The target is an AlpA family phage regulatory protein.

Target sequence: MTHPTQDTPVIPFTDNTPHDTEPTSANSPAMQLPTTGMGRAKDILPFLPFSKTTLFEWSKDGRFPAGRKLSPTMTAWSYADVHEWLNSHTSTTSEI

Starting binder sequence: SSADKIYREILKEFEEAEAKAEANGISAEDAPPTEEDVKKAKEKLKELGLSDYQIDIIVGFIKDAPGIAAEVLQKIIDKYKS

All structures and effects on binding described here are computed, not measured.

The first design carries the binder substitutions Gly60Met, Phe61Trp and Lys63Gln, and the predicted verdict is stabilizing for binding. All three sit in helix 3. Gly60 only grazes target Phe56, whereas methionine packs against Phe56 and Trp77. Trp61 keeps the phenylalanine's packing on target Lys52 and Phe56 and hydrogen-bonds to Thr53, while position 63 stays at the fringe of target Pro72 and Thr73. Fuller coverage of the aromatic surface may explain the gain, though no single substitution can be credited. This becomes the working design.

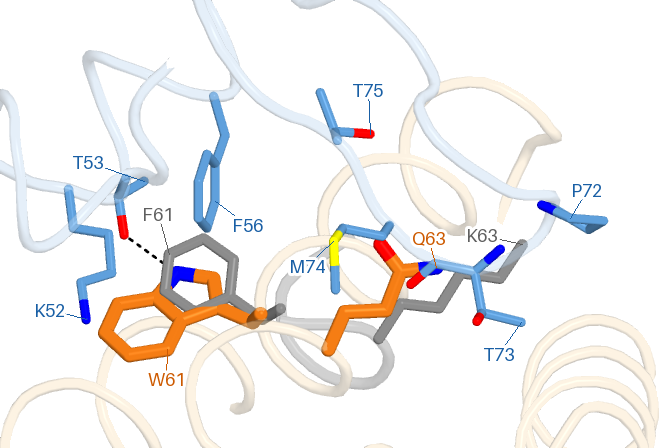
Phe61Trp and Lys63Gln near target Lys52, Thr53, Phe56 and Thr73, with old side chains gray, new ones orange and target residues blue. Only one of the repeated predictions is pictured each time, with dashes for its possible hydrogen bonds; the description keeps to bonds found in a majority of the models.

Predicted binding verdict for Asp64Asn in the binder: worsened. Asp64, in helix 3, packs on target Lys52 and Phe56 and forms a salt bridge with the lysine. Asparagine is similar in size but neutral, and lies against target Ala41 and Phe56 instead. Losing the charge pair is the likely cost, and Asp64 stays.

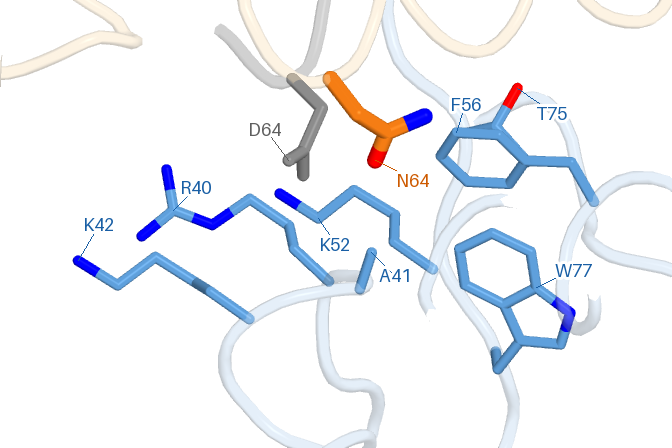
Asp64Asn with target Ala41, Lys52 and Phe56.

In terms of predicted binding, Arg8Lys with Met60Gln and Trp61Phe is a step backward from the working design. In helix 1, Lys8 fails to keep the arginine's salt bridge to target Glu57. Gln60 touches target Phe56 but no longer Trp77, and Phe61 packs on target Thr53 without the hydrogen bond. Any of these losses could matter, and none of the substitutions is kept.

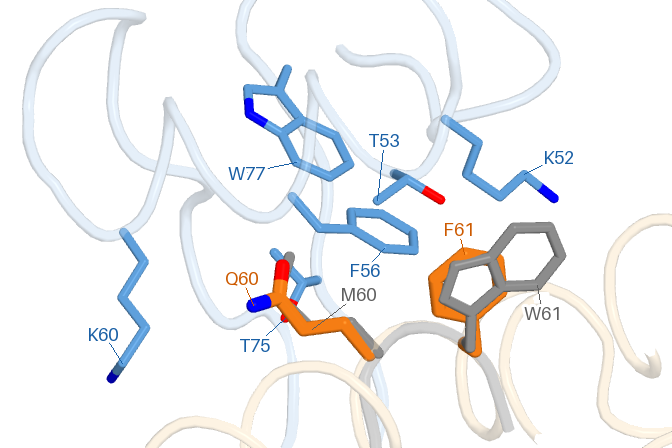
Trp61Phe and Met60Gln with target Lys52, Thr53, Phe56 and Trp77.

The next design carries Gln63Met, which is predicted to be neutral for binding. Methionine rests on target Thr73, where glutamine only brushes Pro72 and Thr73. A little nonpolar contact with this loop seems to add nothing, so the working design is unchanged.

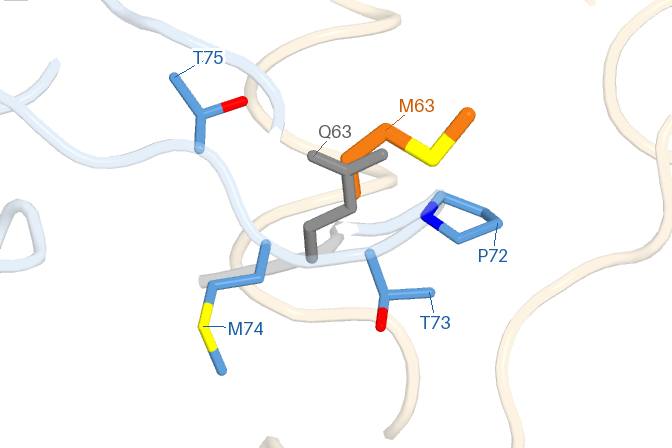
Gln63Met beside target Pro72 and Thr73.

Predicted binding verdict for Asp56Glu in the binder: steady. Either acid at this helix 3 position lies against target Lys60 and forms a salt bridge with it. The flexible lysine probably accommodates the extra methylene. Asp56 is retained.

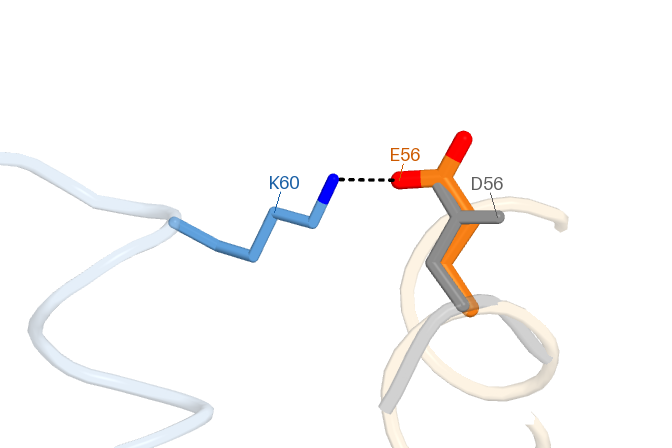
Asp56Glu beside target Lys60.

For predicted binding, the combination of Ala23Gln, Tyr53Lys and Met60Gln falls behind the working design. Position 23, in helix 1, has no lasting target contact with either residue. Tyr53, in helix 3, packs on target Glu57 and Lys60, whereas lysine barely reaches target Asp61. Gln60 again gives up target Trp77. Thinner packing along helix 3 is a plausible cause, and the set is dropped.

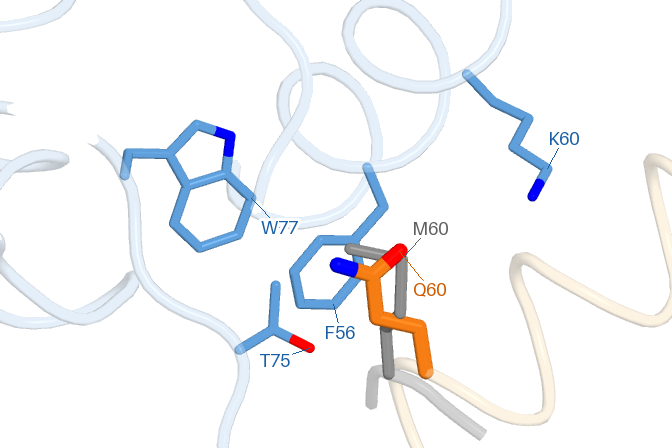
Met60Gln with target Phe56, Lys60 and Trp77.

The change is now Asp56Ala, and the computed verdict is neutral for binding. Alanine loses the salt bridge and hardly contacts target Lys60. Since aspartate, glutamate and alanine fare alike, this charge pair appears to contribute little, perhaps because water competes well for it. The working design keeps Asp56.

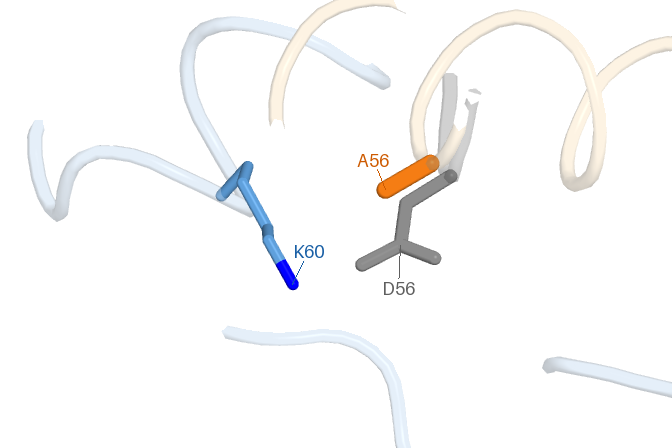
Asp56Ala beside target Lys60.

Predicted binding verdict for Gln63Glu in the binder: improved. Where glutamine skims the target loop, glutamate forms a salt bridge with Lys69 on a target strand and packs on Thr73. Binder Glu35, in helix 2, also comes to rest on target Pro72. The two side chains are nearly the same shape, which points to the negative charge as the source of the gain. Glu63 joins the working design.

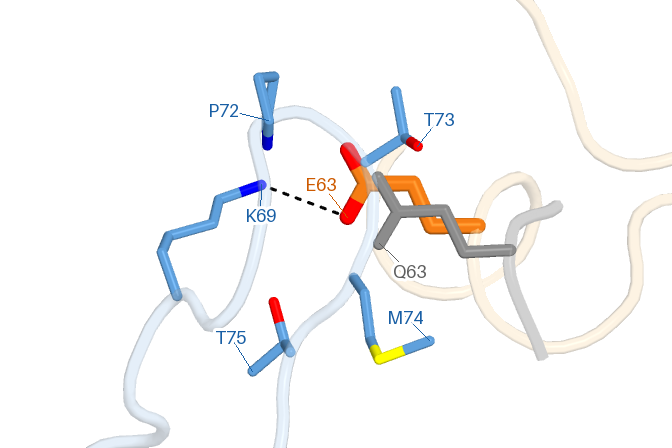
Gln63Glu with target Lys69, Pro72 and Thr73.

In terms of predicted binding, Lys20Glu with Glu36Ala and Glu63Gln loses ground to the working design. Positions 20 and 36, in helices 1 and 2, make no persistent target contact before or after. Gln63 stays on target Thr73 and hydrogen-bonds to the Pro72 backbone, but the salt bridge to Lys69 is gone. That loss fits the previous result, although the other substitutions may contribute. None is carried forward.

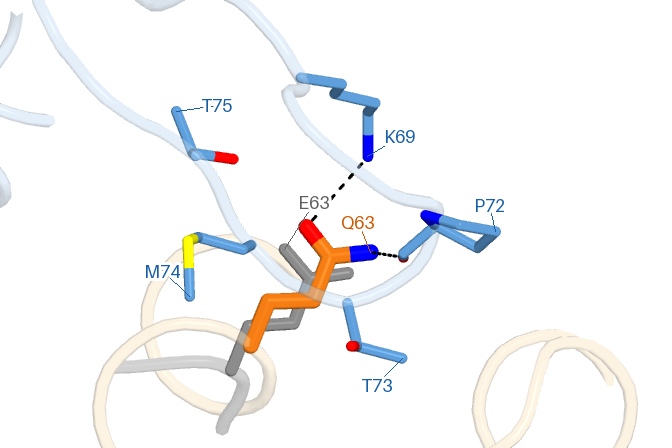
Glu63Gln with target Lys69, Pro72 and Thr73.

The next design combines Ile57Thr, Trp61His and Glu63Gln, and is predicted to be strongly destabilizing for binding. Ile57, in helix 3, packs on target Phe56, Glu57 and Lys60, while the smaller threonine reaches only Glu57. His61 preserves the tryptophan's contacts with a smaller ring. Gln63 offers target Lys69 a hydrogen bond in place of a salt bridge and leaves Thr73. Binder Glu15 also loses its hydrogen bond to target Thr53, and binder Glu35 leaves target Pro72. The damage may be cumulative, and the design is set aside.

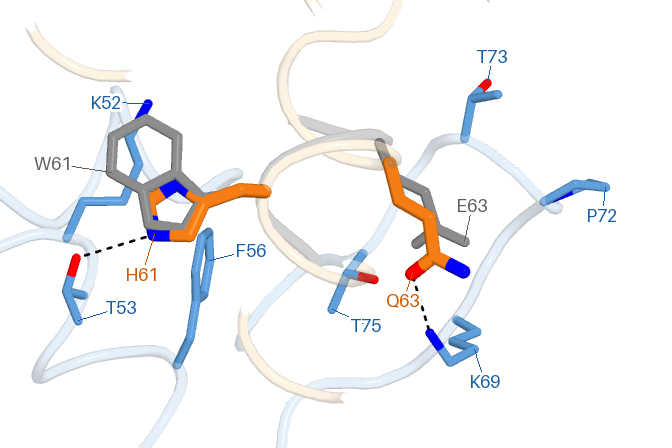
Glu63Gln and Trp61His with target Lys52, Thr53, Phe56 and Lys69.

Predicted binding verdict for Glu18Arg, Glu29Arg and Asp64Ile in the binder: greatly worsened. In the working design, Glu18 in helix 1 and Asp64 both pair with target Lys52, and the loop residue Glu29 pairs with target Arg40 and Lys42. The variant cannot be placed reliably on the target, so its contacts are unknown. Removing these acids and bringing arginines toward a basic surface probably turns attraction into repulsion. The acids stay.

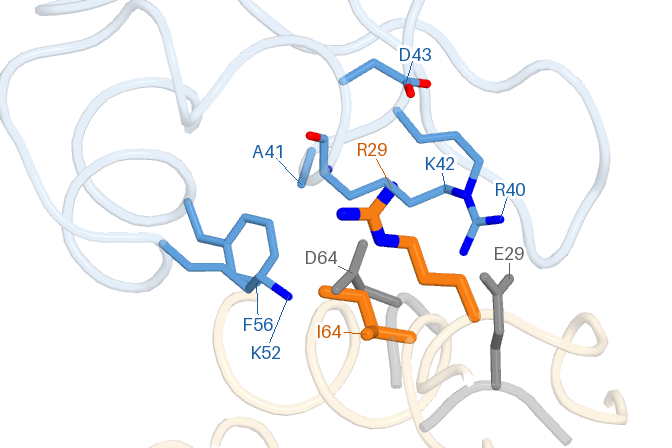
Asp64Ile and Glu29Arg, laid onto the earlier design's pose, near target Arg40, Lys42, Lys52 and Phe56.

In terms of predicted binding, Tyr7Lys is a step down from the working design. Tyr7, in helix 1, hydrogen-bonds to target Glu57, and lysine replaces that bond with a salt bridge. The contacts do not explain the decline, but they show that a new charge pair need not be a gain. Tyr7 is kept.

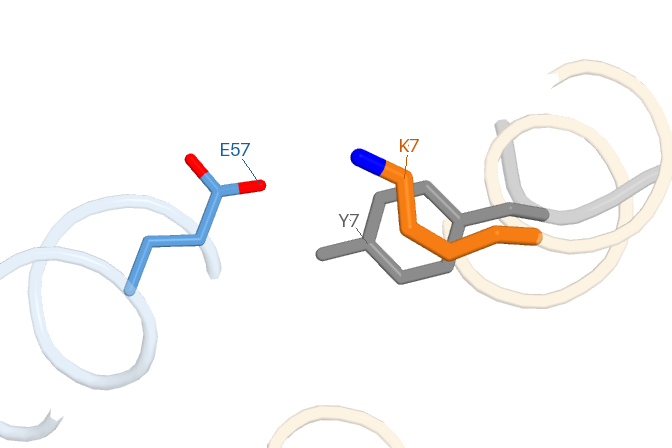
Tyr7Lys beside target Glu57.

The following design carries Lys39Ala, with a predicted verdict of neutral for binding. Neither residue at this helix 2 position holds a contact with the target, which is consistent with the lack of effect. The working design stands.

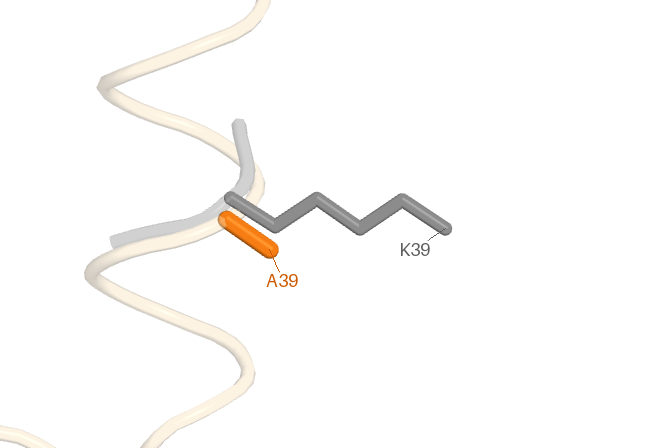
Lys39Ala, with no target residue close enough to be drawn.

Predicted binding verdict for Trp61Asp in the binder: much worse. Tryptophan covers target Lys52 and Phe56 and hydrogen-bonds to Thr53; with aspartate, no dependable arrangement of the complex emerges. Even with a lysine nearby, a short charged side chain presumably cannot replace a broad ring against Phe56. Trp61 remains.

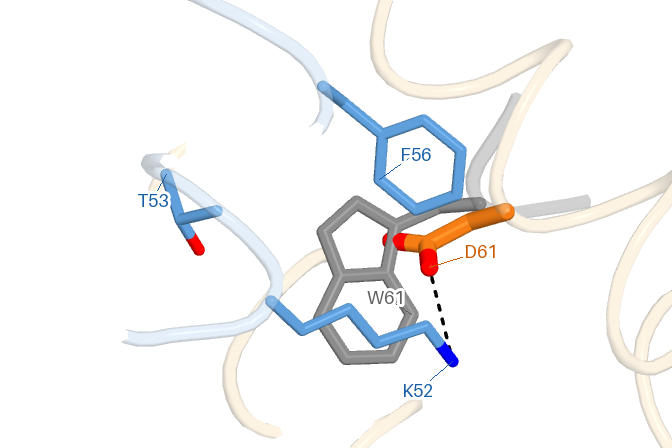
Trp61Asp with target Lys52, Thr53 and Phe56.

For predicted binding, Ile57Asp is a long step backward from the working design. Isoleucine sits against target Phe56, Glu57 and Lys60, and the aspartate variant again has no trustworthy binding position. The substitution likely removes hydrophobic packing while forcing a carboxylate next to an aromatic ring and another acid. Ile57 remains.

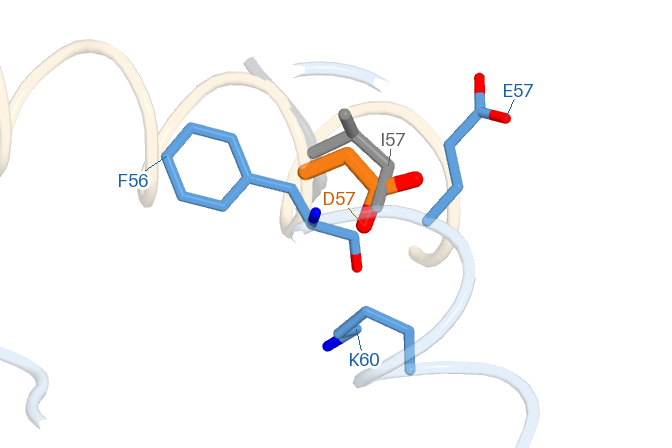
Ile57Asp with target Phe56, Glu57 and Lys60.

The next change is Met60Leu, which is predicted to be stabilizing for binding. Methionine packs on target Phe56 and Trp77. Leucine keeps Phe56 and trades Trp77 for target Lys60 and Thr75, while binder Glu63 gains a hydrogen bond to the Thr75 backbone. The shorter, branched side chain may seat helix 3 more snugly against the target strand, and reaching Trp77 is evidently not required. Leu60 enters the working design.

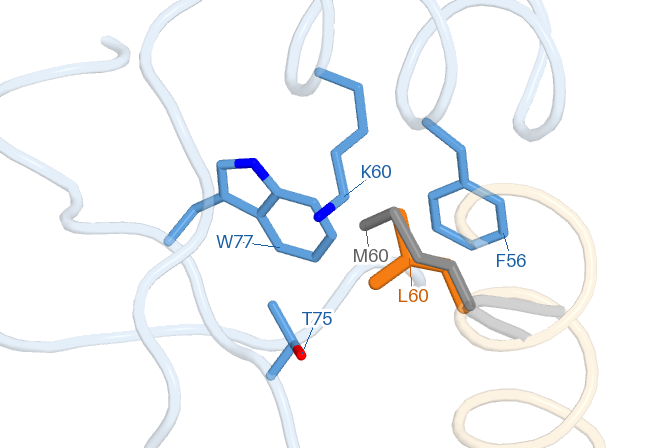
Met60Leu with target Phe56, Lys60, Thr75 and Trp77.

Predicted binding verdict for Lys39Ala, Leu60Met and Ala65Ser in the binder: worsened. Position 39 still has no target contact, and Ser65, in the loop after helix 3, only grazes target Lys52. Met60 returns to target Trp77 at the expense of Lys60 and Thr75. Binder Glu63 loses its bond to the target Thr75 backbone, and binder Pro33 stops packing on target Thr73. Given the earlier single substitutions at 39 and 60, the methionine is the likeliest cause, though Ser65 is untested alone. The set is discarded.

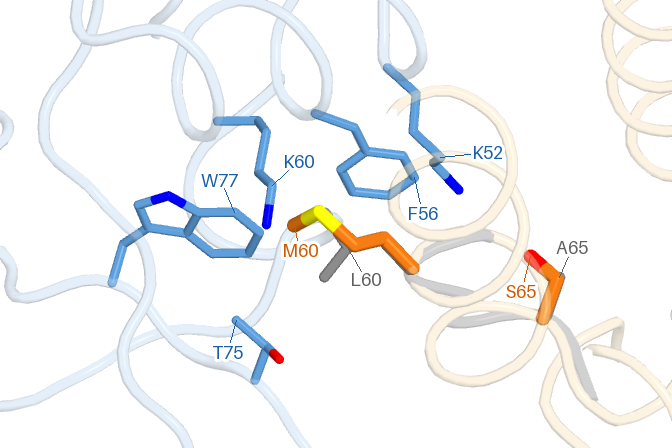
Leu60Met and Ala65Ser with target Lys52, Phe56, Thr75 and Trp77.

In terms of predicted binding, Glu63Gln on its own is a large step backward from the working design. Glu63 now forms a salt bridge with target Lys69, packs on Thr73 and Met74, and hydrogen-bonds to both the backbone and side chain of Thr75. Glutamine retains only the Thr73 packing and the Thr75 side-chain bond. Binder Pro33 also loses its hold on target Thr73, and binder Leu60 slips off target Lys60. The carboxylate appears to anchor this whole side of the interface, and Glu63 stays.

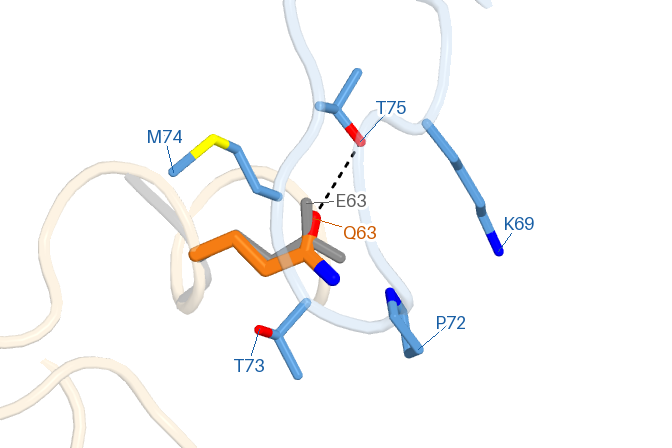
Glu63Gln with target Lys69, Thr73, Met74 and Thr75.

The best design overall is the one that introduces Leu60. It differs from the start by Gly60Leu, Phe61Trp and Lys63Glu, and is predicted to bind far better, with a confidently modelled interface.

Final binder sequence: SSADKIYREILKEFEEAEAKAEANGISAEDAPPTEEDVKKAKEKLKELGLSDYQIDIIVLWIEDAPGIAAEVLQKIIDKYKS

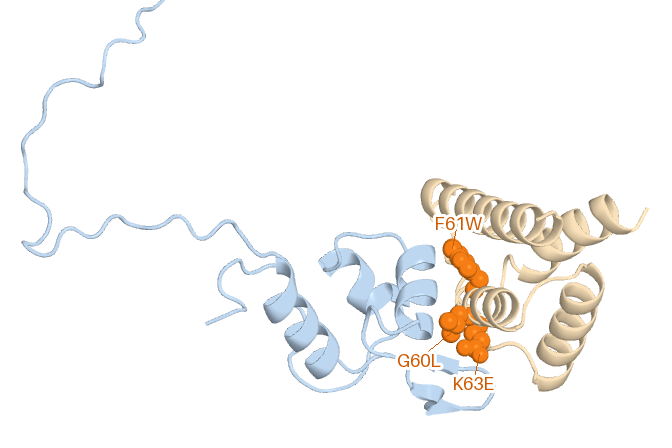
The whole final complex, with the target pale blue, the binder pale orange and side chains that differ from the start as orange spheres.

Against this target, the predictions favor a helix 3 that covers target Phe56 with hydrophobic side chains: isoleucine at binder position 57, leucine in preference to methionine at 60, and a large aromatic at 61. Tryptophan fills that last role and bonds to target Thr53, although its advantage over phenylalanine is never isolated. Beside this core, the predictions favor acids, with Glu63 reaching target Lys69 and Thr75, and Asp64 pairing with target Lys52.

Helix 1 supports the modelled interface through Tyr7 and Arg8 on target Glu57, Leu11 and Glu15 on target Thr53, and Glu18 on target Lys52; of these, only Tyr7 is tested alone. Binder positions 39 and 56 tolerate alanine. The substitutions to avoid, by these predictions, are aspartate at 57 or 61, neutral amides at 63 or 64, lysine at 7, and probably positive charge facing the target's Arg40, Lys42 and Lys52.